Nanobody mutations against a DUF306 domain-containing protein

The target is a DUF306 domain-containing protein from Roseobacteraceae.

Target sequence: MRGLILAGLLSALVPGAWAGMTLHPENARWVLQSMGGASVDFDASLDLTTPGTVNGKAPCNSFGGKVEGAWPDLSFGPLRMTRRACPELAQEHAFVMALQQVTQAELRDDQLVLRDAAGGELVFSPAP

Starting nanobody, numbered sequentially rather than by an antibody scheme: QVQLQESGGGLVQAGGSLTLSCAVSGLTVSTYDMGWFRQAPGKEREFVAAINGSDGSTYYTDSVKGRFTISRDNAKNTVFLQMNSLKPEDTAVYYCAAQSPTTYPGELYEPFVDYWGQGTQVTVSS

The two are predicted to dock like this:
């Protein structure tokens, strides 16, 4: 039944009409595309399929924490992370630091946009 | 190639005891956070017990505290779960799990688990 998401629920994901409800409407996984207006050349992702919880993959490590606040004014609590080293650790640090500054969320043309107080953006596309 | 191979499951009466073993190859148990999850029919898989690689500290879900003990034998690269005072609600498939160490010690967190065993059935009858 994985391919038969209720049509009404998919309609309920129309942007703007459902603000404040869902970073996790069902199977809402996100792949990082850009940070600070520049395309990224590393892999990172968010898994928001569990309400109130953020999980994800940074280039070297997995991370997890709580979602605090409510749409569109949300932030992430302290992140617990694995401690593997890999060549992209500097890019990972930048990504994780940017995540921890997020204060706002928006759905823009099927992309998730997370924004800090200074207007810096993380832009994600839906995971395949 | 990492393998986690559970053994020691079976049928036991309530109040009885079992020891589960997880024989590990392809990684060193003392450098990973090792532990057990369980899944009862129709339920989500839940954390049971962990032994953290760096300091050997142990963590348990509340429903098993005082009854279950996790330990490891580094020379045999094996993790154990001693289960005492078993109850029917302990009936589940038990999975060995290996997780990379985290920023602070604690229970295993399923999204962080790198490797799983195939599971071993524990059935506790009344």
């Amino acid at each position: 039944m994985r391919g038969l998401i209720l049509a009404g629920l998919l309609s309920a994901l129309v942007p703007g009409a459902w603000a404040g409800m869902t970073l996790h409407p069902e199977n809402a996984r996100w792949v990082l595309q850009s940070m600070g207006g520049a395309s990224v050349d590393f892999d990172a992702s968010l898994d928001l399929t569990t309400p109130g919880t953020v999980n994800g993959k940074a280039p070297c490590n997995s991370f997890g924490g709580k979602v605090e606040g409510a749409w569109p004014d949300l932030s992430f609590g302290p992140l617990r992370m694995t401690r593997r080293a890999c060549p992209e650790l500097a890019q990972e640090h930048a990504f994780v630091m940017a995540l921890q500054q997020v204060t706002q969320a928006e759905l823009r043309d099927d992309q998730l946009v997370l924004r800090d107080a200074a207007g810096g953006e993380l832009v994600f596309s839906p995971a395949p | 190639q990492v393998q986690l191979q559970e053994s020691g499951g079976g049928l036991v009466q309530a109040g009885g005891s079992l020891t589960l073993s997880c024989a590990v190859s392809g990684l060193t148990v003392s450098t990973y956070d090792m532990g057990w999850f369980r899944q009862a029919p129709g339920k989500e898989r839940e954390f049971v017990a962990a032994i953290n690689g760096s300091d050997g500290s142990t963590y348990y879900t509340d429903s098993v505290k005082g009854r279950f003990t996790i330990s490891r034998d580094n020379a045999k690269n094996t993790v154990f779960l001693q289960m005492n005072s078993l109850k029917p609600e302990d009936t589940a498939v038990y999975y060995c799990a290996a997780q990379s160490p985290t920023t602070y010690p604690g229970e295993l967190y399923e999204p962080f688990v790198d490797y799983w065993g195939q599971g071993t059935q524990v059935t506790v009858s009344s």

All structures and outcomes described here are computed predictions, and none comes from an experiment.

What happens when the starting nanobody receives T102R and Y109I, both in its CDR3 loop?

Result: Computed binding goes down sharply, and the candidate cannot be placed reliably on the target. Before the mutations, binder T102 lies against target R80, M81 and T82, while binder Y109 hydrogen bonds to target N55. Arginine may be repelled by this positively charged stretch, and isoleucine cannot supply tyrosine's hydrogen bond, so either could be responsible. The starting design remains the parent, on which further mutations are made.

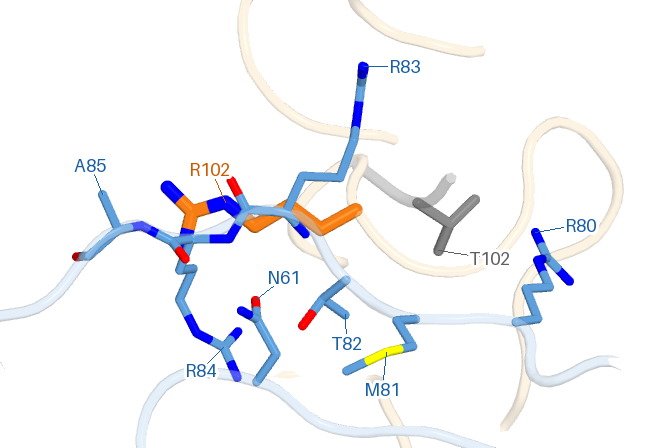
T102R is overlaid on the parent's pose near target R80 to R84, with the old side chain gray, the new one orange and target residues blue. Each close-up shows one of several predicted models, with close polar atoms joined by dashes; the text goes by what most predictions agree on, which may be fewer bonds.

How does the parent respond to the CDR3 mutations S100Y and D114E?

Result: The predicted effect is positive, and this candidate becomes the parent. Binder S100 touches target T82 and hydrogen bonds to R84; tyrosine gives up that bond but rests against T82, R83 and R84. Binder E114 preserves the salt bridge that aspartate makes with target R84. Nearby, binder Y109 gains contact with target R80 and binder F112 with target M81, while binder T102 and T103 lose hydrogen bonds to those respective residues. Broader aromatic packing may explain the gain, though this candidate does not separate the mutations.

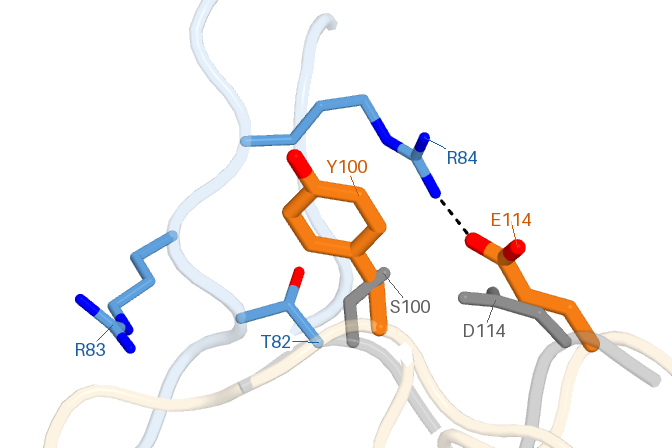
S100Y and D114E are shown with target T82, R83 and R84.

What does T103W, in the same loop, do?

Result: It is predicted to be advantageous and is carried forward. In the parent, binder T103 only grazes target M81 and R83. Tryptophan settles against R83, and binder P101 now packs there too. A broad aromatic ring is a good partner for arginine's long chain and flat charged end, which plausibly accounts for the improvement.

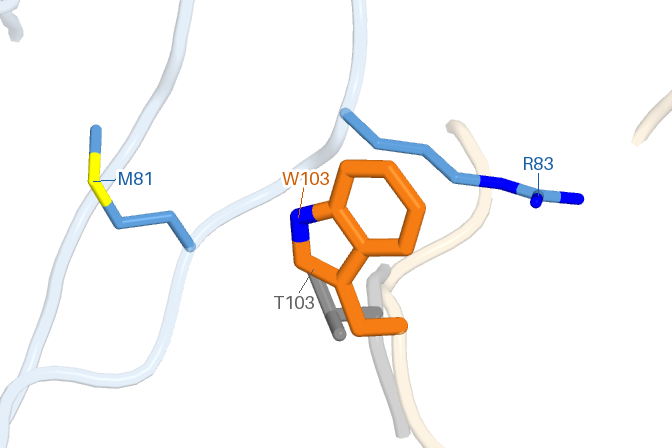
T103W appears beside target M81 and R83.

What follows when E114Y places an aromatic ring near the end of CDR3?

Result: The predicted effect is strongly negative, and the parent is kept. Binder E114 forms a salt bridge with target R84, whereas the candidate has no dependable bound arrangement. Tyrosine is bulkier and uncharged, so the lost charge pairing is a likely cause.

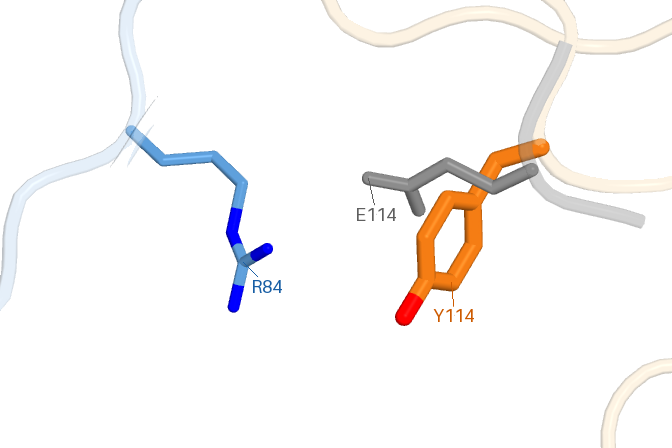
E114Y is drawn with target R84.

How does Y32V in CDR1 fare together with F112L in CDR3?

Result: The pair is predicted to be very damaging and is set aside. Binder Y32 brushes target R84, and valine makes no lasting contact. Binder F112 covers target S62, F63, G64 and R80 to T82; leucine keeps these except G64, which binder Y109 picks up. Binder Y109 also stops packing against target N55, binder Y100 leaves target R83, and binder E114 loses its salt bridge. The smaller leucine may let the loop shift, but valine could contribute.

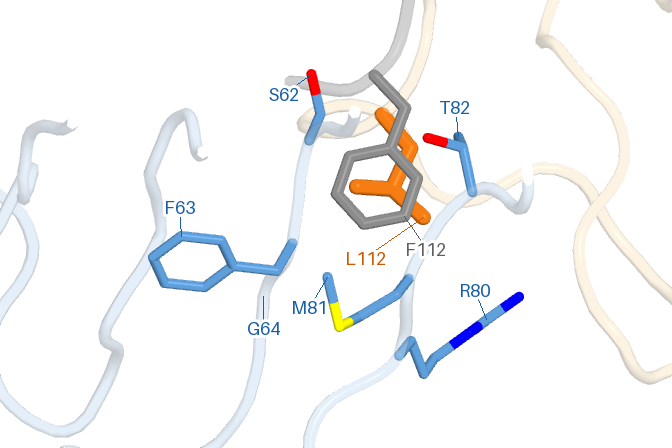
F112L is shown among target S62 to G64 and R80 to T82.

What comes of combining T102N and Y109L in CDR3?

Result: Computed binding falls far below the parent's, with no trustworthy placement of the candidate. In the parent, binder T102 touches target M81 and T82, and binder Y109 lies against target N55 and R80, hydrogen bonding to N55. Leucine lacks both the ring and the hydroxyl, and asparagine changes the shape at 102. Either change might unsettle the fit.

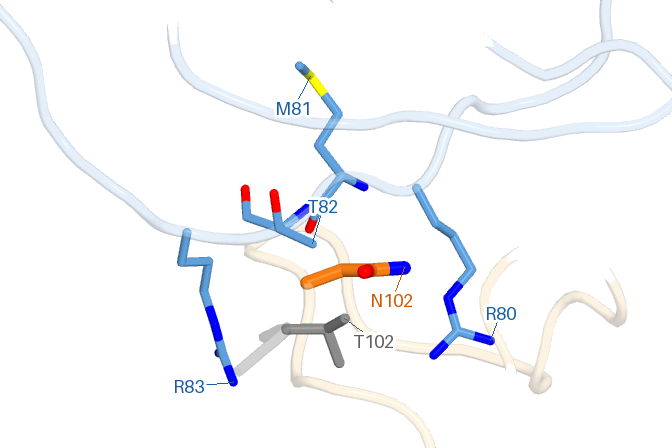
T102N appears with target R80, M81, T82 and R83.

What if Y100S returns this CDR3 position to its starting residue?

Result: Computed binding goes down, so tyrosine stays. Serine recovers its hydrogen bond to target R84 and still touches T82, but it no longer reaches R83. This single mutation shows that binder Y100 contributes in its own right, and suggests that its wider packing is worth more than serine's hydrogen bond.

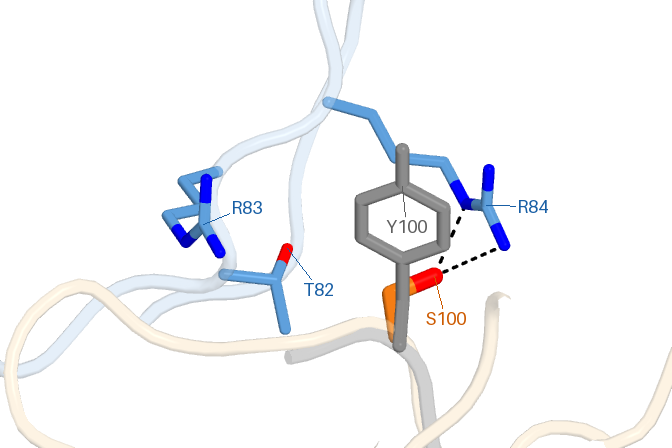
Y100S is drawn beside target T82, R83 and R84.

How does a candidate with Y32V in CDR1 and Y109S in CDR3 compare with the parent?

Result: The predicted effect is large and negative, and neither mutation is retained. No reliable complex emerges. Binder Y32 has only a glancing contact with target R84 to lose, whereas binder Y109 engages target N55 and R80. Serine has a hydroxyl but probably cannot reach as far as tyrosine, making it the likelier, though unproven, cause.

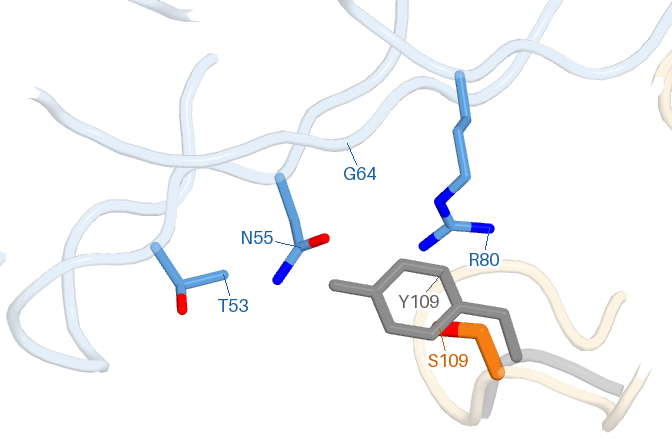
Y109S is shown with target T53, N55, G64 and R80.

What is the effect of Y100R alongside Y109S, both in CDR3?

Result: Computed binding drops steeply, and the parent stands. The candidate's position on the target is uncertain. Arginine at binder position 100 would bring positive charge to where tyrosine meets target R83 and R84, so repulsion is plausible. However, Y109S also removes the ring that meets target N55 and R80, leaving arginine's share unknown.

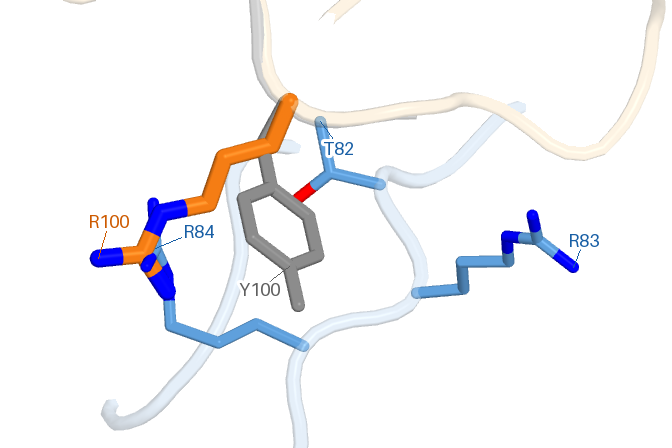
Y100R is superimposed on the parent's pose beside target T82, R83 and R84.

What happens with leucine at two CDR3 positions, P101L and Y109L?

Result: Together they are predicted to be severely damaging and are dropped. Binder P101 normally rests against target R83, with a hydrogen bond between their backbones, but this candidate yields no credible binding geometry. Replacing proline may loosen the loop, while replacing tyrosine removes the group that bonds to target N55. The two effects cannot be separated here.

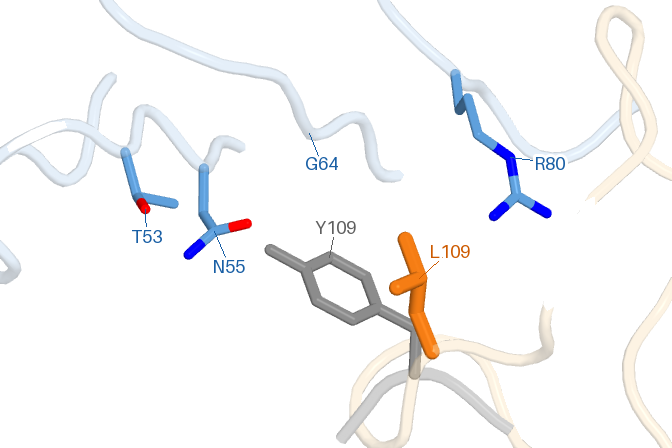
Y109L appears near target T53, N55, G64 and R80.

How does the CDR3 mutation Y100Q perform on its own?

Result: Its predicted effect is strongly negative, and the parent keeps Y100. Glutamine touches target T82 and R84 but misses R83, as serine does. It also lacks serine's hydrogen bond to R84. Having neither that bond nor the ring's wider packing may explain the larger loss.

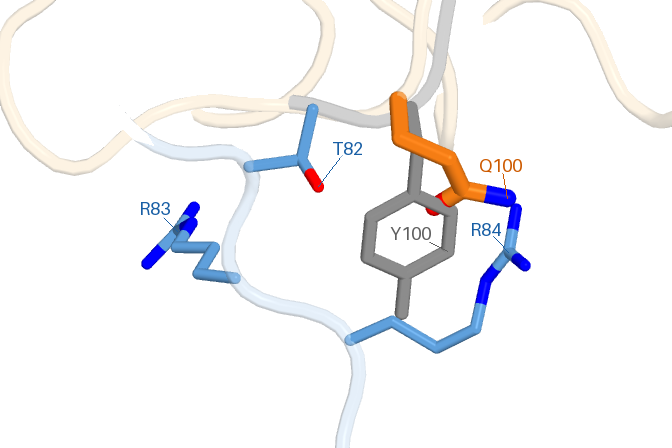
Y100Q is shown against target T82, R83 and R84.

What does exchanging one aromatic residue for another in CDR3, W103Y, do?

Result: It is predicted to be tolerated, with computed binding essentially unchanged, and the parent retains W103. Tyrosine lies against target R83 just as tryptophan does. Since both make a contact that threonine scarcely manages, an aromatic face seems to matter more than the particular ring.

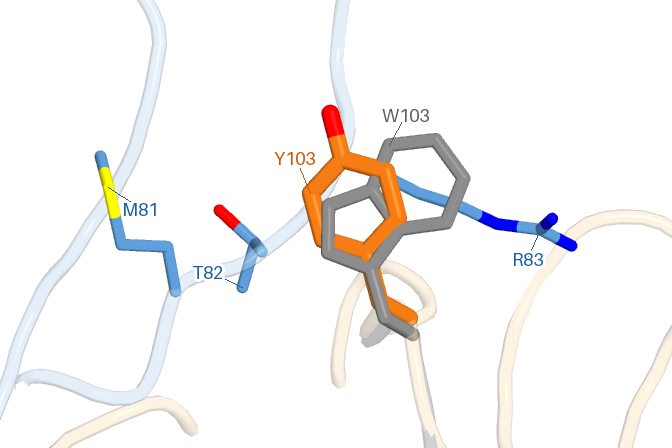
W103Y is drawn with target M81, T82 and R83.

How do Y32F in CDR1 and P101E in CDR3 act together?

Result: They are predicted to be damaging and are not adopted. Binder F32 loses tyrosine's faint contact with target R84. Binder E101 keeps the backbone hydrogen bond to target R83 and adds a salt bridge to it. However, binder Y100 loses contact with that arginine, and binder E114 switches its salt bridge from target R84 to K57. The new charge pair apparently does not make up for the other changes, although neither mutation is isolated.

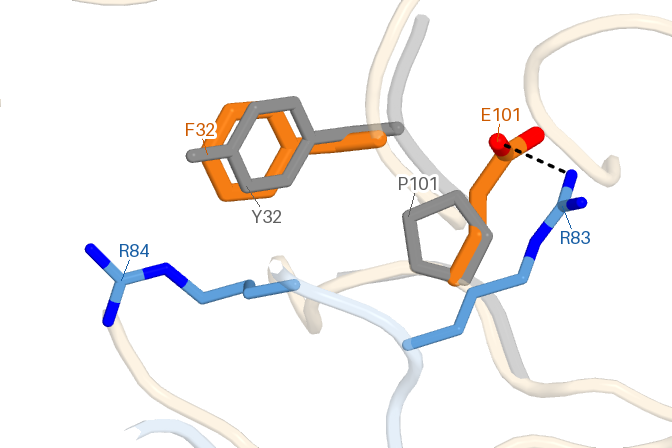
P101E and Y32F appear with target R83 and R84.

What about two conservative CDR3 mutations, T102S and F112Y?

Result: Computed binding goes down by a wide margin, leaving the parent in place. The candidate has no well-defined bound position. Serine removes a methyl group from binder T102, which touches target M81 and T82. Tyrosine adds a hydroxyl to binder F112, whose ring sits between the target's S62 to G64 strand and R80 to T82 loop. That hydroxyl may be hard to accommodate, but the lost methyl could also matter.

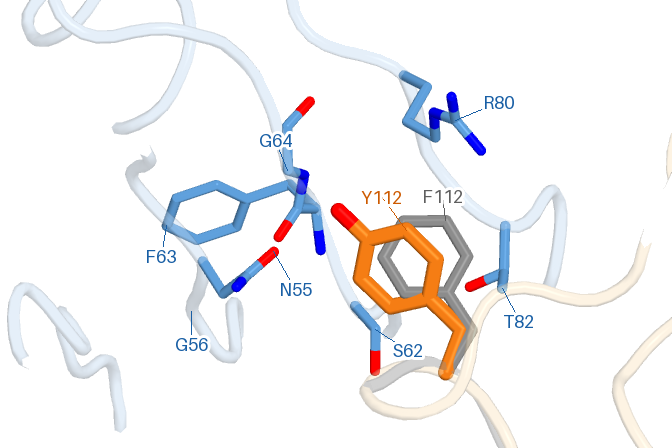
F112Y is laid onto the parent's pose near target N55, S62 to G64, R80 and T82.

What happens when T102E and Y104E add two acidic side chains to CDR3?

Result: Computed binding goes up, and this candidate becomes the parent. Where binder T102 touches target M81 and T82, glutamate keeps the T82 contact, forms a salt bridge with R80 and makes a backbone hydrogen bond to R83. Binder position 104 has no persistent target contact before or after. The bridge is the most visible explanation, but E104 could help through general attraction to this arginine-rich site.

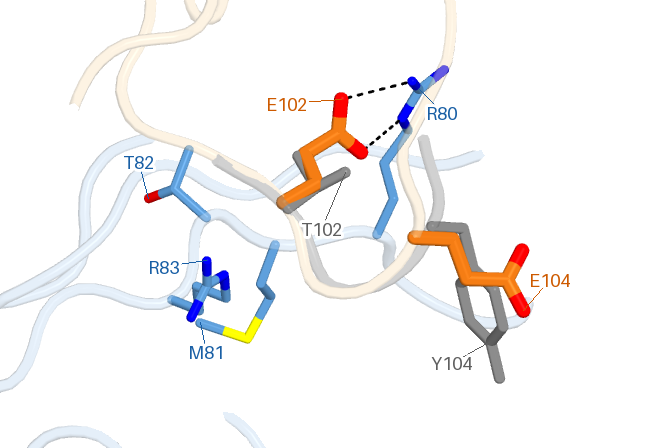
T102E and Y104E are shown with target R80, M81, T82 and R83.

How does the parent respond to a larger ring in CDR3, F112W?

Result: The mutation is predicted to be highly damaging, so F112 stays. Phenylalanine fits against target S62 to G64 and R80 to T82, whereas tryptophan gives no convincing complex. With only one residue changed, the loss belongs to this position, where the double ring is probably too large.

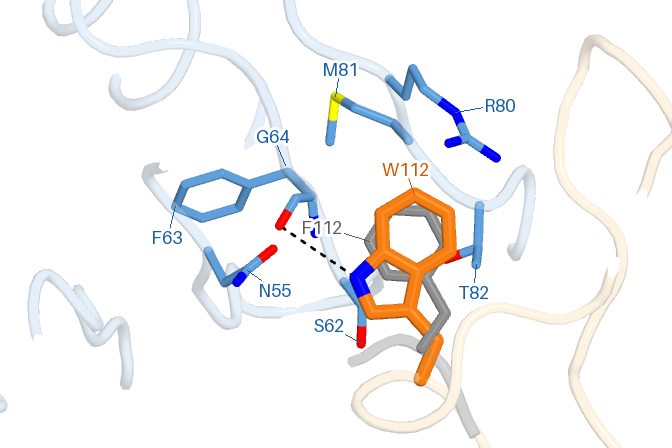
F112W is drawn among target N55, S62 to G64 and R80 to T82.

What is the effect of P101S in CDR3?

Result: Computed binding falls heavily, and proline is retained. Serine preserves both the backbone hydrogen bond and the packing with target R83, and only binder E102's contact with target T82 disappears. The contacts hardly explain so large a loss. Proline's restricted backbone may help hold the loop in its binding shape.

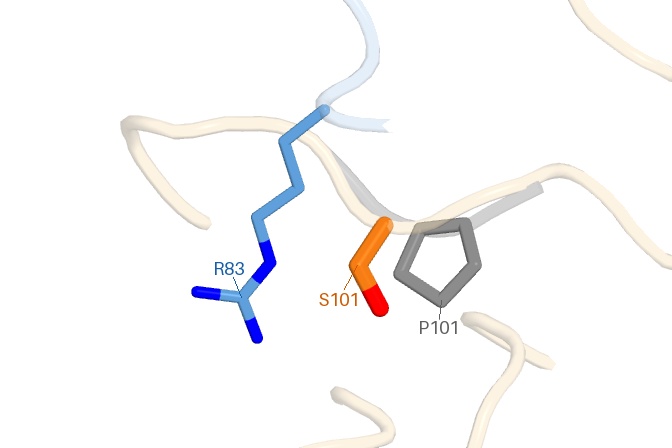
P101S appears beside target R83.

The best design overall carries S100Y, T102E, T103W, Y104E and D114E. Its predicted binding is far better than that of the starting nanobody, and its interface is modelled with confidence.

Final sequence: QVQLQESGGGLVQAGGSLTLSCAVSGLTVSTYDMGWFRQAPGKEREFVAAINGSDGSTYYTDSVKGRFTISRDNAKNTVFLQMNSLKPEDTAVYYCAAQYPEWEPGELYEPFVEYWGQGTQVTVSS

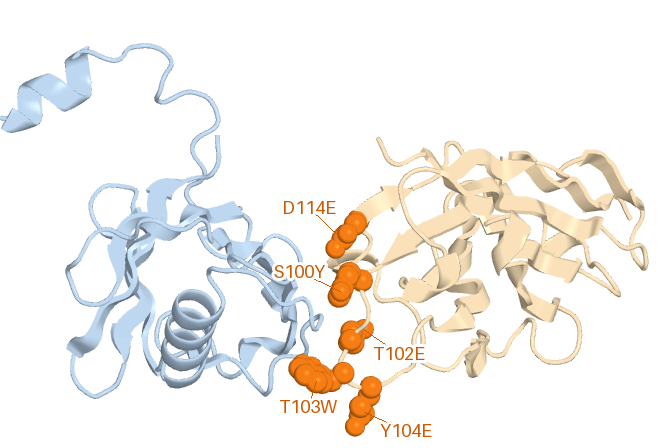
The whole final complex shows the target in pale blue and the binder in pale orange, with side chains that differ from the start as orange spheres.

For this target, the predictions favor a CDR3 that meets the target's R80 to R84 loop with both aromatic and acidic side chains. Tyrosine at binder position 100 spans target T82 to R84, and tryptophan or tyrosine at 103 covers target R83. Glutamate at binder position 102 pairs with target R80, and an acid at 114 pairs with target R84. The individual benefits of binder E102 and E104, and of glutamate over aspartate at 114, remain unresolved.

The predictions also favor keeping binder P101, probably for loop shape, and F112, whose ring appears well sized for the space between the target's strand and loop. Binder Y109 and P111 cover target N55, although Y109 is only ever mutated alongside another residue and P111 is untested. The changes to avoid are serine or glutamine at binder position 100, loss of proline at 101, loss of the acid at 114, a differently sized side chain at 112 and, less certainly, non-aromatic residues at 109 or added positive charge facing the target's arginines.